# Mutating a helical minibinder against a bacterial thioredoxin-like protein

The binder covers a helical patch on a bacterial thioredoxin-like fold domain-containing protein, where nonpolar side chains lie beside acidic ones.

Target sequence: MVEIKIFGKKNCAKCQTTKNKFHFFLKEWKVSDKVKVSFYDMDTVDGLAEGAFYGVGEVPTSILEKDGREEARWTGEVPKSEDFKKYLRERP

Starting binder, 67 residues: MSEEEKELRKRVEKYLDALYLILEAAGENGEEVVKEFREKLKKEPPKKVKKEAREYVRRVMERARRS

Folding the sequences together gives this model.
């Protein structure tokens, strides 16, 4: 199971771009049903506390996990689609 | 205790630290609450403690917001 956790804020343009980009390309590559995308709003109690749990120090931060194991992390940037695509093409 | 469990417990400690700051900002007694969950963390599974702490703080914040 591939999960993408996006830590961000509602008033953060890069954060919203990151979220939309993941959703767009997952749909484009027809893997939306195989990849879970979650947005954690760090202006909320839950999002801020989860950020501390994962050691998030700035937004946007995107964490890609396979079977609960962190495989990649992009901090303070909008990830390039080529960079996260390679984690979606690996066989189990 | 496994290495994975040690790391998870450290992450829950950081989670509890964040909850402490949130409670203090809301005018609640975060020190007493966090102390209680830190003691539970010594004896209970870390994921269970995290869930309980999250639920408690959520309810406290809901009360504070209704003013």
């Amino acid at each position: 199971m591939v999960e993408i956790k996006i830590f961000g804020k509602k008033n953060c343009a890069k954060c919203q771009t990151t979220k939309n980009k993941f959703h767009f390309f997952l749909k484009e590559w027809k893997v939306s049903d195989k990849v879970k995308v979650s947005f954690y709003d760090m202006d909320t109690v839950d999002g801020l506390a989860e950020g501390a749990f994962y050691g998030v120090g700035e937004v946007p931060t995107s964490i890609l996990e396979k079977d609960g194991r962190e495989e990649a992390r992009w901090t303070g940037e909008v990830p390039k689609s080529e960079d996260f695509k390679k984690y979606l093409r690996e066989r189990p | 205790m496994s290495e994975e469990e040690k790391e998870l417990r450290k992450r829950v400690e950081k989670y509890l630290d964040a909850l402490y700051l949130i409670l203090e900002a809301a005018g609640e007694n975060g020190e007493e609450v966090v102390k209680e969950f830190r003691e539970k963390l010594k004896k209970e599974p870390p994921k269970k403690v995290k869930k309980e702490a999250r639920e408690y703080v959520r309810r406290v914040m809901e009360r504070a917001r209704r003013s």

At the outset, the binder's first helix lies across the target's Val45, Leu48, Ala49, Glu50 and Phe53. Its third helix touches Val45 and Phe53 and forms salt bridges with Asp46 and Glu50. All structures and effects on binding described here come from computation, not experiment. Each step mutates the binder and is compared with the working design, the best one so far.

## Step 1: Arg58→Lys

Arg58, in the binder's third helix, forms a salt bridge with the target's Asp46. With lysine there, predicted binding is essentially unchanged, and the starting sequence remains the working design. Lys58 keeps the bridge, as suits another long, positive side chain.

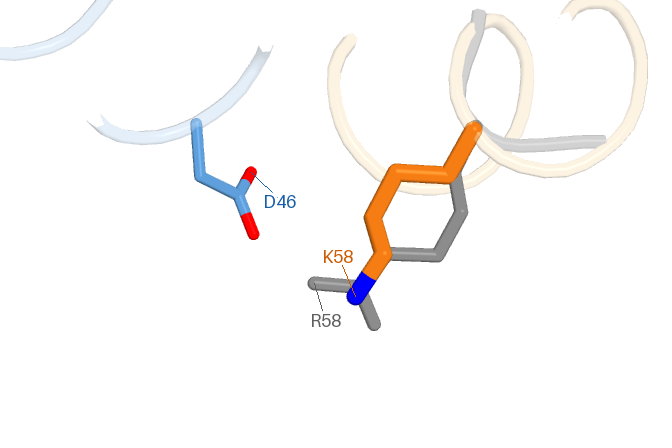
Arg58→Lys beside the target's Asp46, with the old side chain in gray, the new one in orange and target residues in blue. Throughout, dashed lines are the polar contacts of just the one model drawn; the description keeps to bonds found in a majority of the models.

## Step 2: Met61→Glu

Met61, also in the third helix, rests against the target's Val45. The variant outperforms in silico and becomes the working design. Glu61 packs against Thr44 and Val45 and hydrogen-bonds to the backbone of Val45 and Asp46. Its carboxylate probably caps exposed amide groups at the start of the target helix, which methionine cannot do well. The binder's Ile22 also gains contact with Ala49, and its Arg54 packs against Asp46 and Glu50.

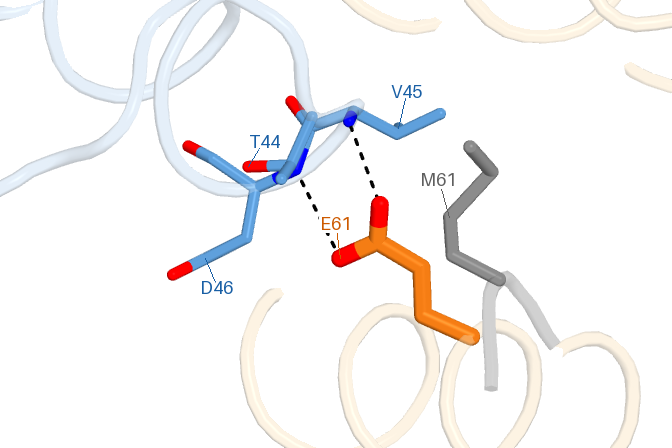
Met61→Glu with the target's Thr44, Val45 and Asp46, the old binder superimposed on the new pose.

## Step 3: Tyr15→Phe

Tyr15, in the binder's first helix, lies against the target's Ala49 and Phe53. Removing its hydroxyl has a strongly negative predicted effect, and tyrosine stays. The variant cannot be placed reliably on the target. The hydroxyl appears to matter, although tyrosine's packing contacts do not explain why.

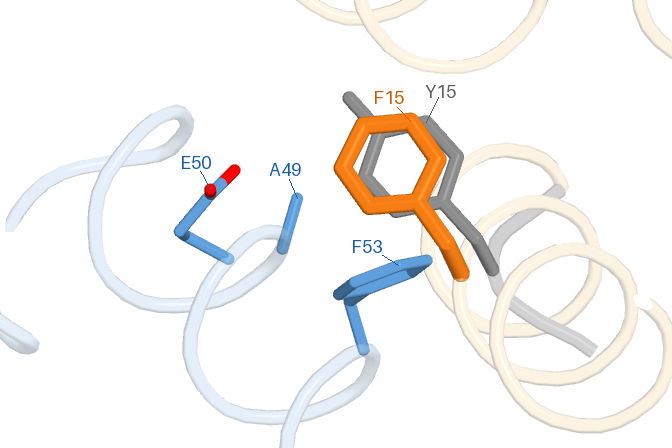
Tyr15→Phe near the target's Ala49, Glu50 and Phe53.

## Step 4: Arg58→Met

This mutation removes the charge that pairs the binder's Arg58 with the target's Asp46. The modelled interaction holds about level, so the working design stands. Met58 only grazes Asp46, suggesting that this salt bridge is dispensable.

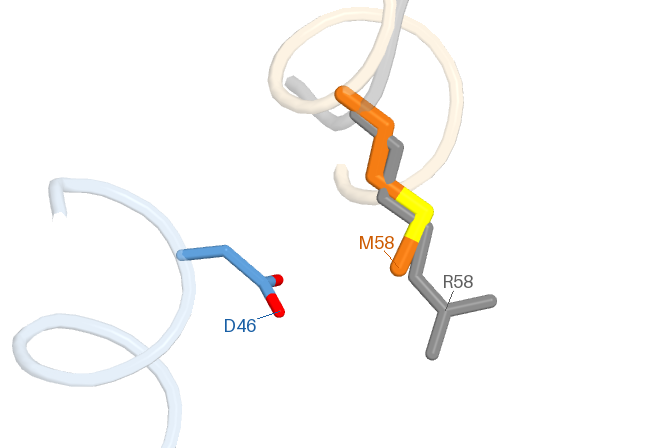
Arg58→Met next to the target's Asp46.

## Step 5: Arg58→Asn

The same partner of the target's Asp46 now becomes a short, neutral amide. This variant is expected to be a much weaker binder and is dropped. No dependable pose emerges. Lost charge alone is an unlikely cause, since methionine is tolerated. Arginine, lysine and methionine are all long and comfortable in helices, whereas asparagine may unsettle the third helix.

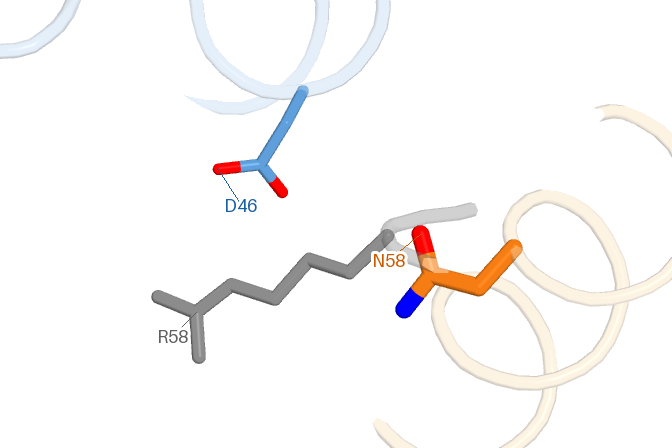
Arg58→Asn and the target's Asp46.

## Step 6: Tyr15→Leu

Leucine replaces the binder's aromatic ring against the target's Ala49 and Phe53. The modelled interaction gets far weaker, and Tyr15 is retained. The binding position becomes uncertain. Together with step 3, this suggests that hydrophobic character alone is insufficient here.

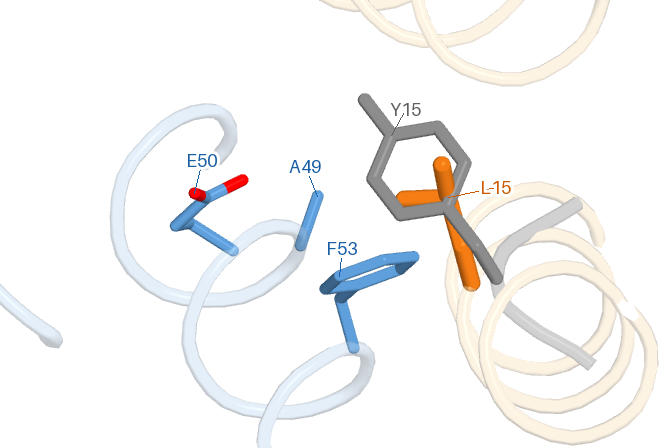
Tyr15→Leu with the target's Ala49, Glu50 and Phe53.

## Step 7: Arg11→Ser

Arg11, in the first helix, packs against the target's Phe53 and hydrogen-bonds to its backbone. Serine is expected to reduce affinity sharply and is not adopted. The complex has no trustworthy arrangement. Serine is probably too short either to cover the ring or to reach the backbone.

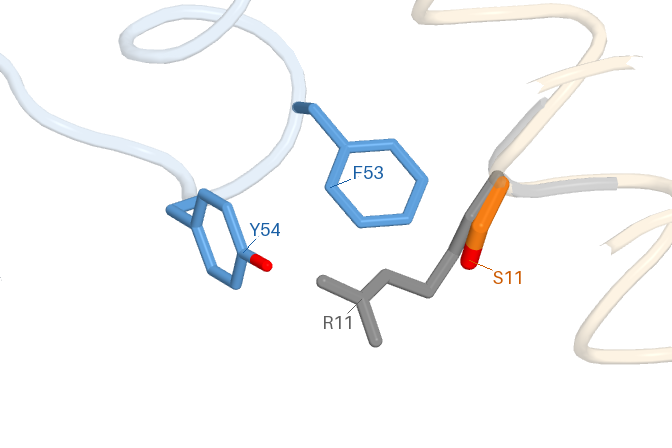
Arg11→Ser near the target's Phe53 and Tyr54, the variant superimposed on the earlier design's pose.

## Step 8: Glu4→Gly

Glu4, near the binder's amino terminus, just brushes the target's Arg69. Glycine makes little difference in silico, and the working design keeps glutamate. Gly4 has no lasting contact with the target, so the original one seems to contribute little.

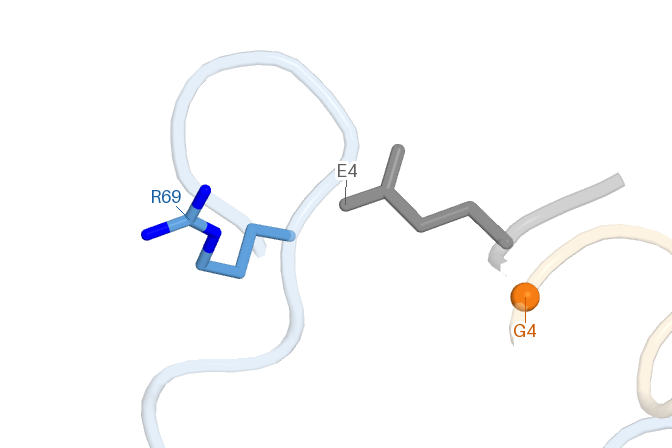
Glu4→Gly beside the target's Arg69.

## Step 9: Glu4→Gln

Glutamine keeps the size of the binder's Glu4 but removes its charge at the faint contact with the target's Arg69. The predicted effect is neutral, and Glu4 stays. Gln4 makes no persistent contact either, consistent with a peripheral position.

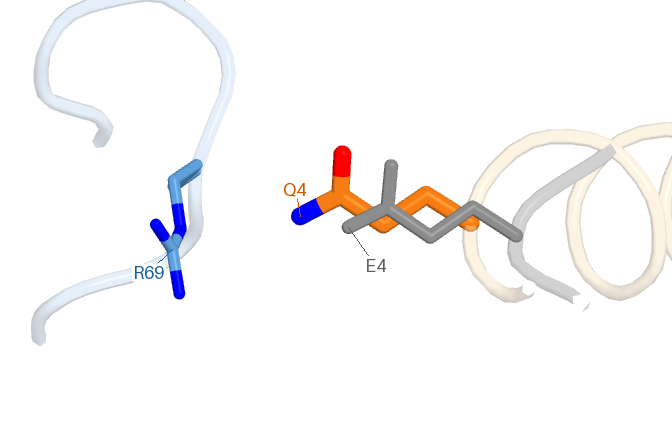
Glu4→Gln and the target's Arg69.

## Step 10: Ile22→Val

Ile22, further along the first helix, meets the target's Val45, Leu48 and Ala49. The valine variant underperforms in silico and is set aside. Val22 still reaches Val45 and Leu48 but not Ala49, and the binder's Arg58 loses its bridge to Asp46. With one carbon fewer, valine probably fills this nonpolar patch less well.

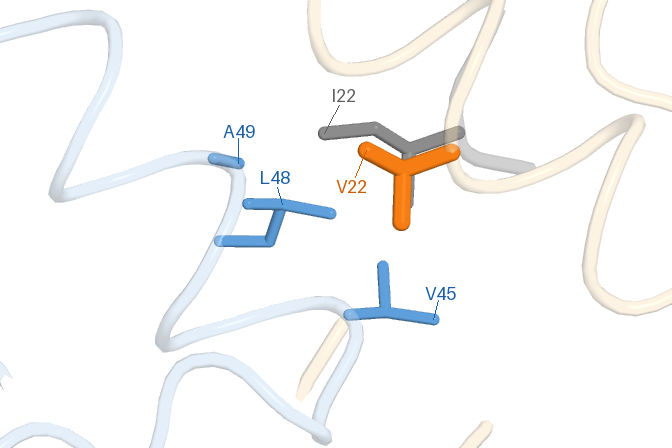
Ile22→Val against the target's Val45, Leu48 and Ala49.

## Step 11: Glu61→Lys

This reverses the charge of the binder residue that packs against the target's Thr44 and Val45 and bonds to the backbone of Val45 and Asp46. The predicted effect is strongly negative, so Glu61 remains. No reliable pose is found. Lysine cannot accept hydrogen bonds from backbone amides, and its charge is probably unwelcome at the positive end of the target helix.

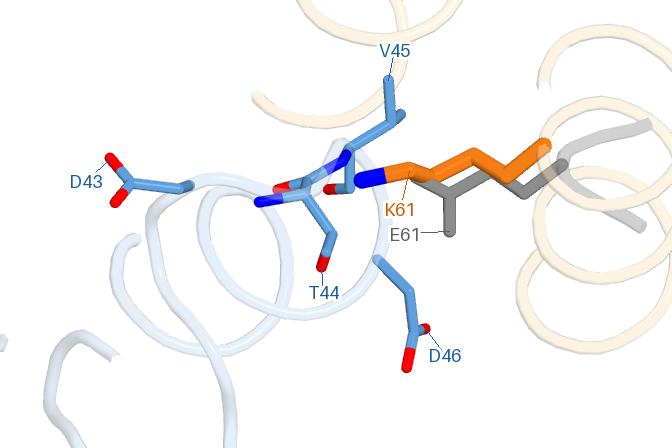
Glu61→Lys near the target's Asp43, Thr44, Val45 and Asp46, the variant overlaid on the earlier design's pose.

## Step 12: Val57→Leu

Val57, in the third helix, touches the target's Val45 and Asp46. Leucine is expected to enhance affinity and joins Glu61 in the working design.

Leu57 packs against Val45 alone, and other contacts shift. The binder's Arg11 gains a salt bridge with the target's Glu70, while also approaching the like-charged Arg73. Ile22 loses Ala49, Arg54 stops packing against Asp46, and Arg58 loses its bridge to Asp46. Leucine may reseat the binder favorably, and it suits a helix better than valine does. Since two of these losses also occur in step 10, neither seems decisive by itself.

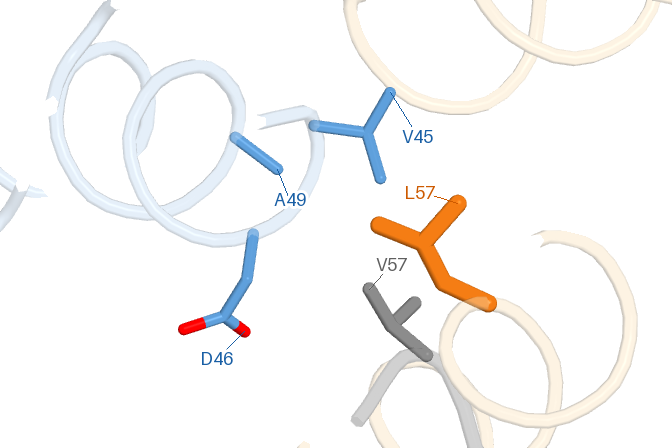
Val57→Leu with the target's Val45, Asp46 and Ala49.

## Step 13: Tyr15→Phe

Phenylalanine is tried again, now alongside Leu57, where the binder's Tyr15 still contacts the target's Ala49 and Phe53. The variant underperforms by a wide margin in silico and is discarded. This time Phe15 has a pose and touches the same residues, so the contacts leave the loss unexplained.

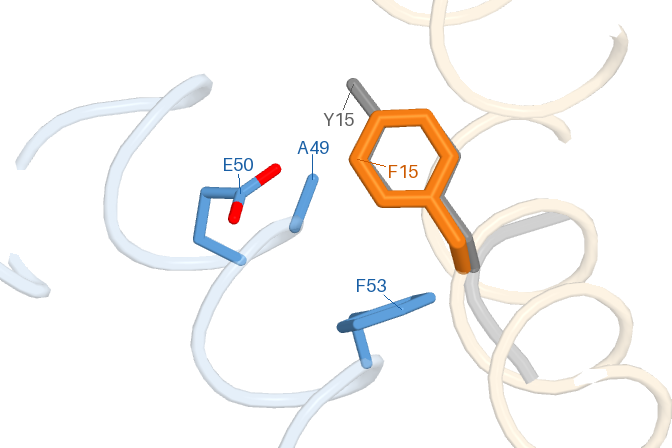
Tyr15→Phe in the Leu57 design, with the target's Ala49, Glu50 and Phe53.

## Step 14: Leu8→Met

Leu8, in the first helix, leans on the target's Phe53. Expected affinity hardly moves with methionine, and leucine is kept. Met8 packs against the same ring, which apparently accepts either nonpolar side chain.

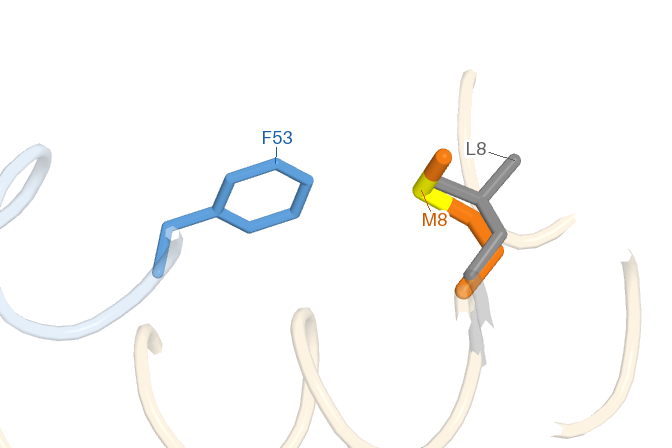
Leu8→Met against the target's Phe53.

## Step 15: Arg54→Lys

The binder's Arg54, in the third helix, forms salt bridges with the target's Asp46 and Glu50 and also packs against Glu50. Lysine performs about equally in silico, leaving the working design as it is. Lys54 preserves the bridges without the packing, so charge probably matters more than the shape of the charged group.

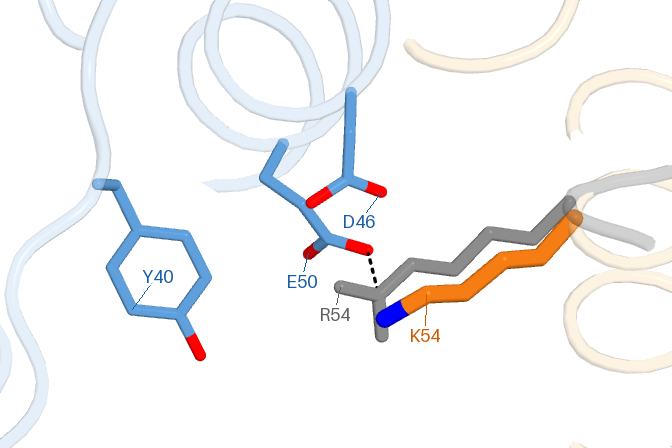
Arg54→Lys with the target's Tyr40, Asp46 and Glu50.

## Step 16: Glu39→Arg

Glu39, in the binder's second helix, has no regular contact with the target. Reversing its charge leaves the modelled interaction much the same, and the mutation is not carried forward. Arg39 also stays clear of the target, which likely explains the indifference.

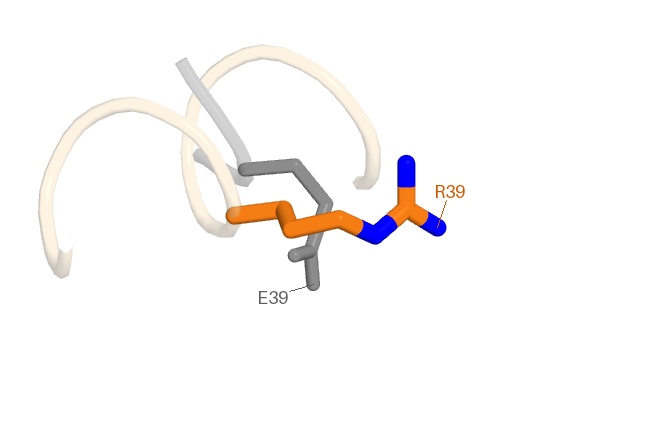
Glu39→Arg, with no target residue close enough to be drawn.

## Step 17: Lys14→Asn

Lys14, in the first helix, makes only glancing contact with the target's Ala52. The asparagine variant is expected to be a stronger binder and becomes the working design. Asn14 lightly touches Ala52 and Phe53, too little to account for the gain. Removing a positive charge near the binder's Arg11 might help, but this is conjecture.

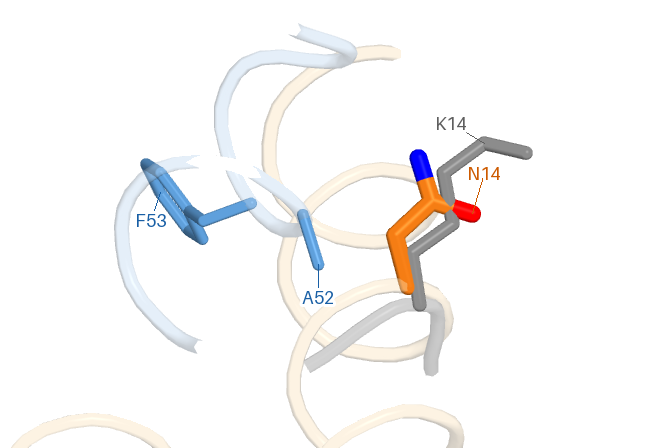
Lys14→Asn beside the target's Ala52 and Phe53.

## Step 18: Tyr15→Phe

With Asn14 next door, the binder's Tyr15 still packs against the target's Ala49 and Phe53, and phenylalanine replaces it once more. The modelled interaction gets weaker, though less drastically than before, and tyrosine stays. Phe15 keeps those contacts, while the binder's Glu61 loses its packing against Val45. The hydroxyl may help position the binder as a whole.

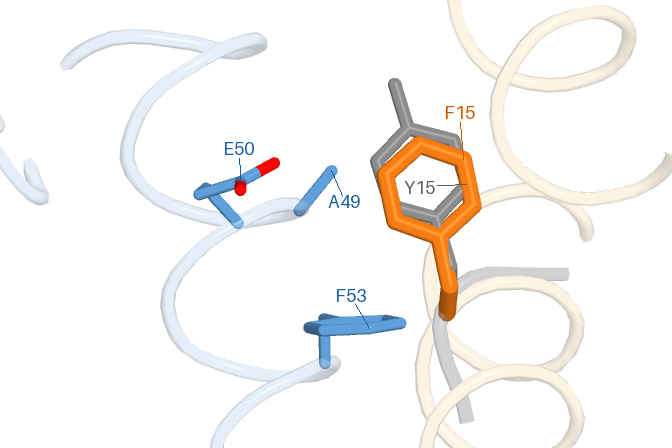
Tyr15→Phe in the Asn14 design, with the target's Ala49, Glu50 and Phe53.

## Step 19: Glu13→Ser

Glu13 lies in the first helix without a sustained target contact. Serine has no appreciable predicted effect and is not taken up. Ser13 likewise stays off the target. The binder's Arg54 loses its bridge to Glu50, apparently at little cost.

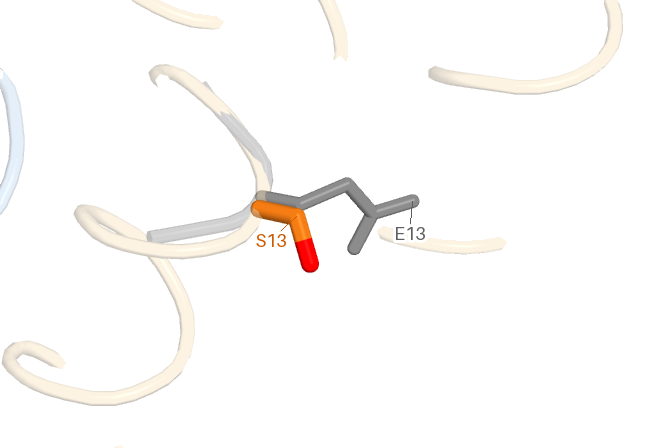
Glu13→Ser, with no target residue near enough to show.

## The final design

The best design overall is the one from step 17, carrying Lys14→Asn, Val57→Leu and Met61→Glu.

Final sequence: MSEEEKELRKRVENYLDALYLILEAAGENGEEVVKEFREKLKKEPPKKVKKEAREYLRRVEERARRS

It far outperforms the starting binder in silico, and its interface is predicted with confidence.

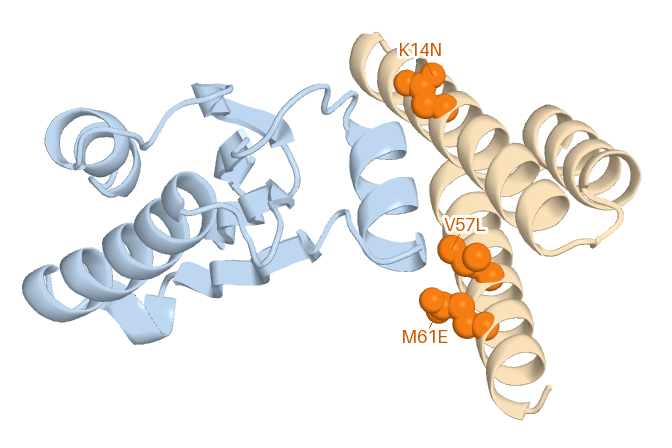
The final complex, with the target in pale blue, the binder in pale orange and side chains that differ from the start as orange spheres.

## What this target wants from a binder

Around the target's Ala49 and Phe53, the predictions favor tyrosine at binder position 15, preferred to phenylalanine in every background tried. They also favor arginine at 11, which in the final model packs against Phe53 and Tyr54 and pairs with Glu70. Position 8 accepts leucine or methionine, and asparagine is preferred to lysine at 14 for unclear reasons.

Around the target's Val45, they favor isoleucine at 22, leucine at 57 and glutamate at 61. Glutamate may work by capping the target helix, although only its packing against Val45 is evident in the final model.

The target's acidic Asp46 and Glu50 are met by arginine or lysine at binder position 54. The binder's Lys50, never varied, pairs with Glu50 and touches Phe53. Position 58 appears to need a long, helix-friendly side chain more than a charge. Positions 4, 13 and 39 tolerate the changes tried, even though Glu4 pairs with the target's Arg69 in the final model.

The predictions argue against phenylalanine or leucine at 15, serine at 11, asparagine at 58, lysine at 61 and, less severely, valine at 22.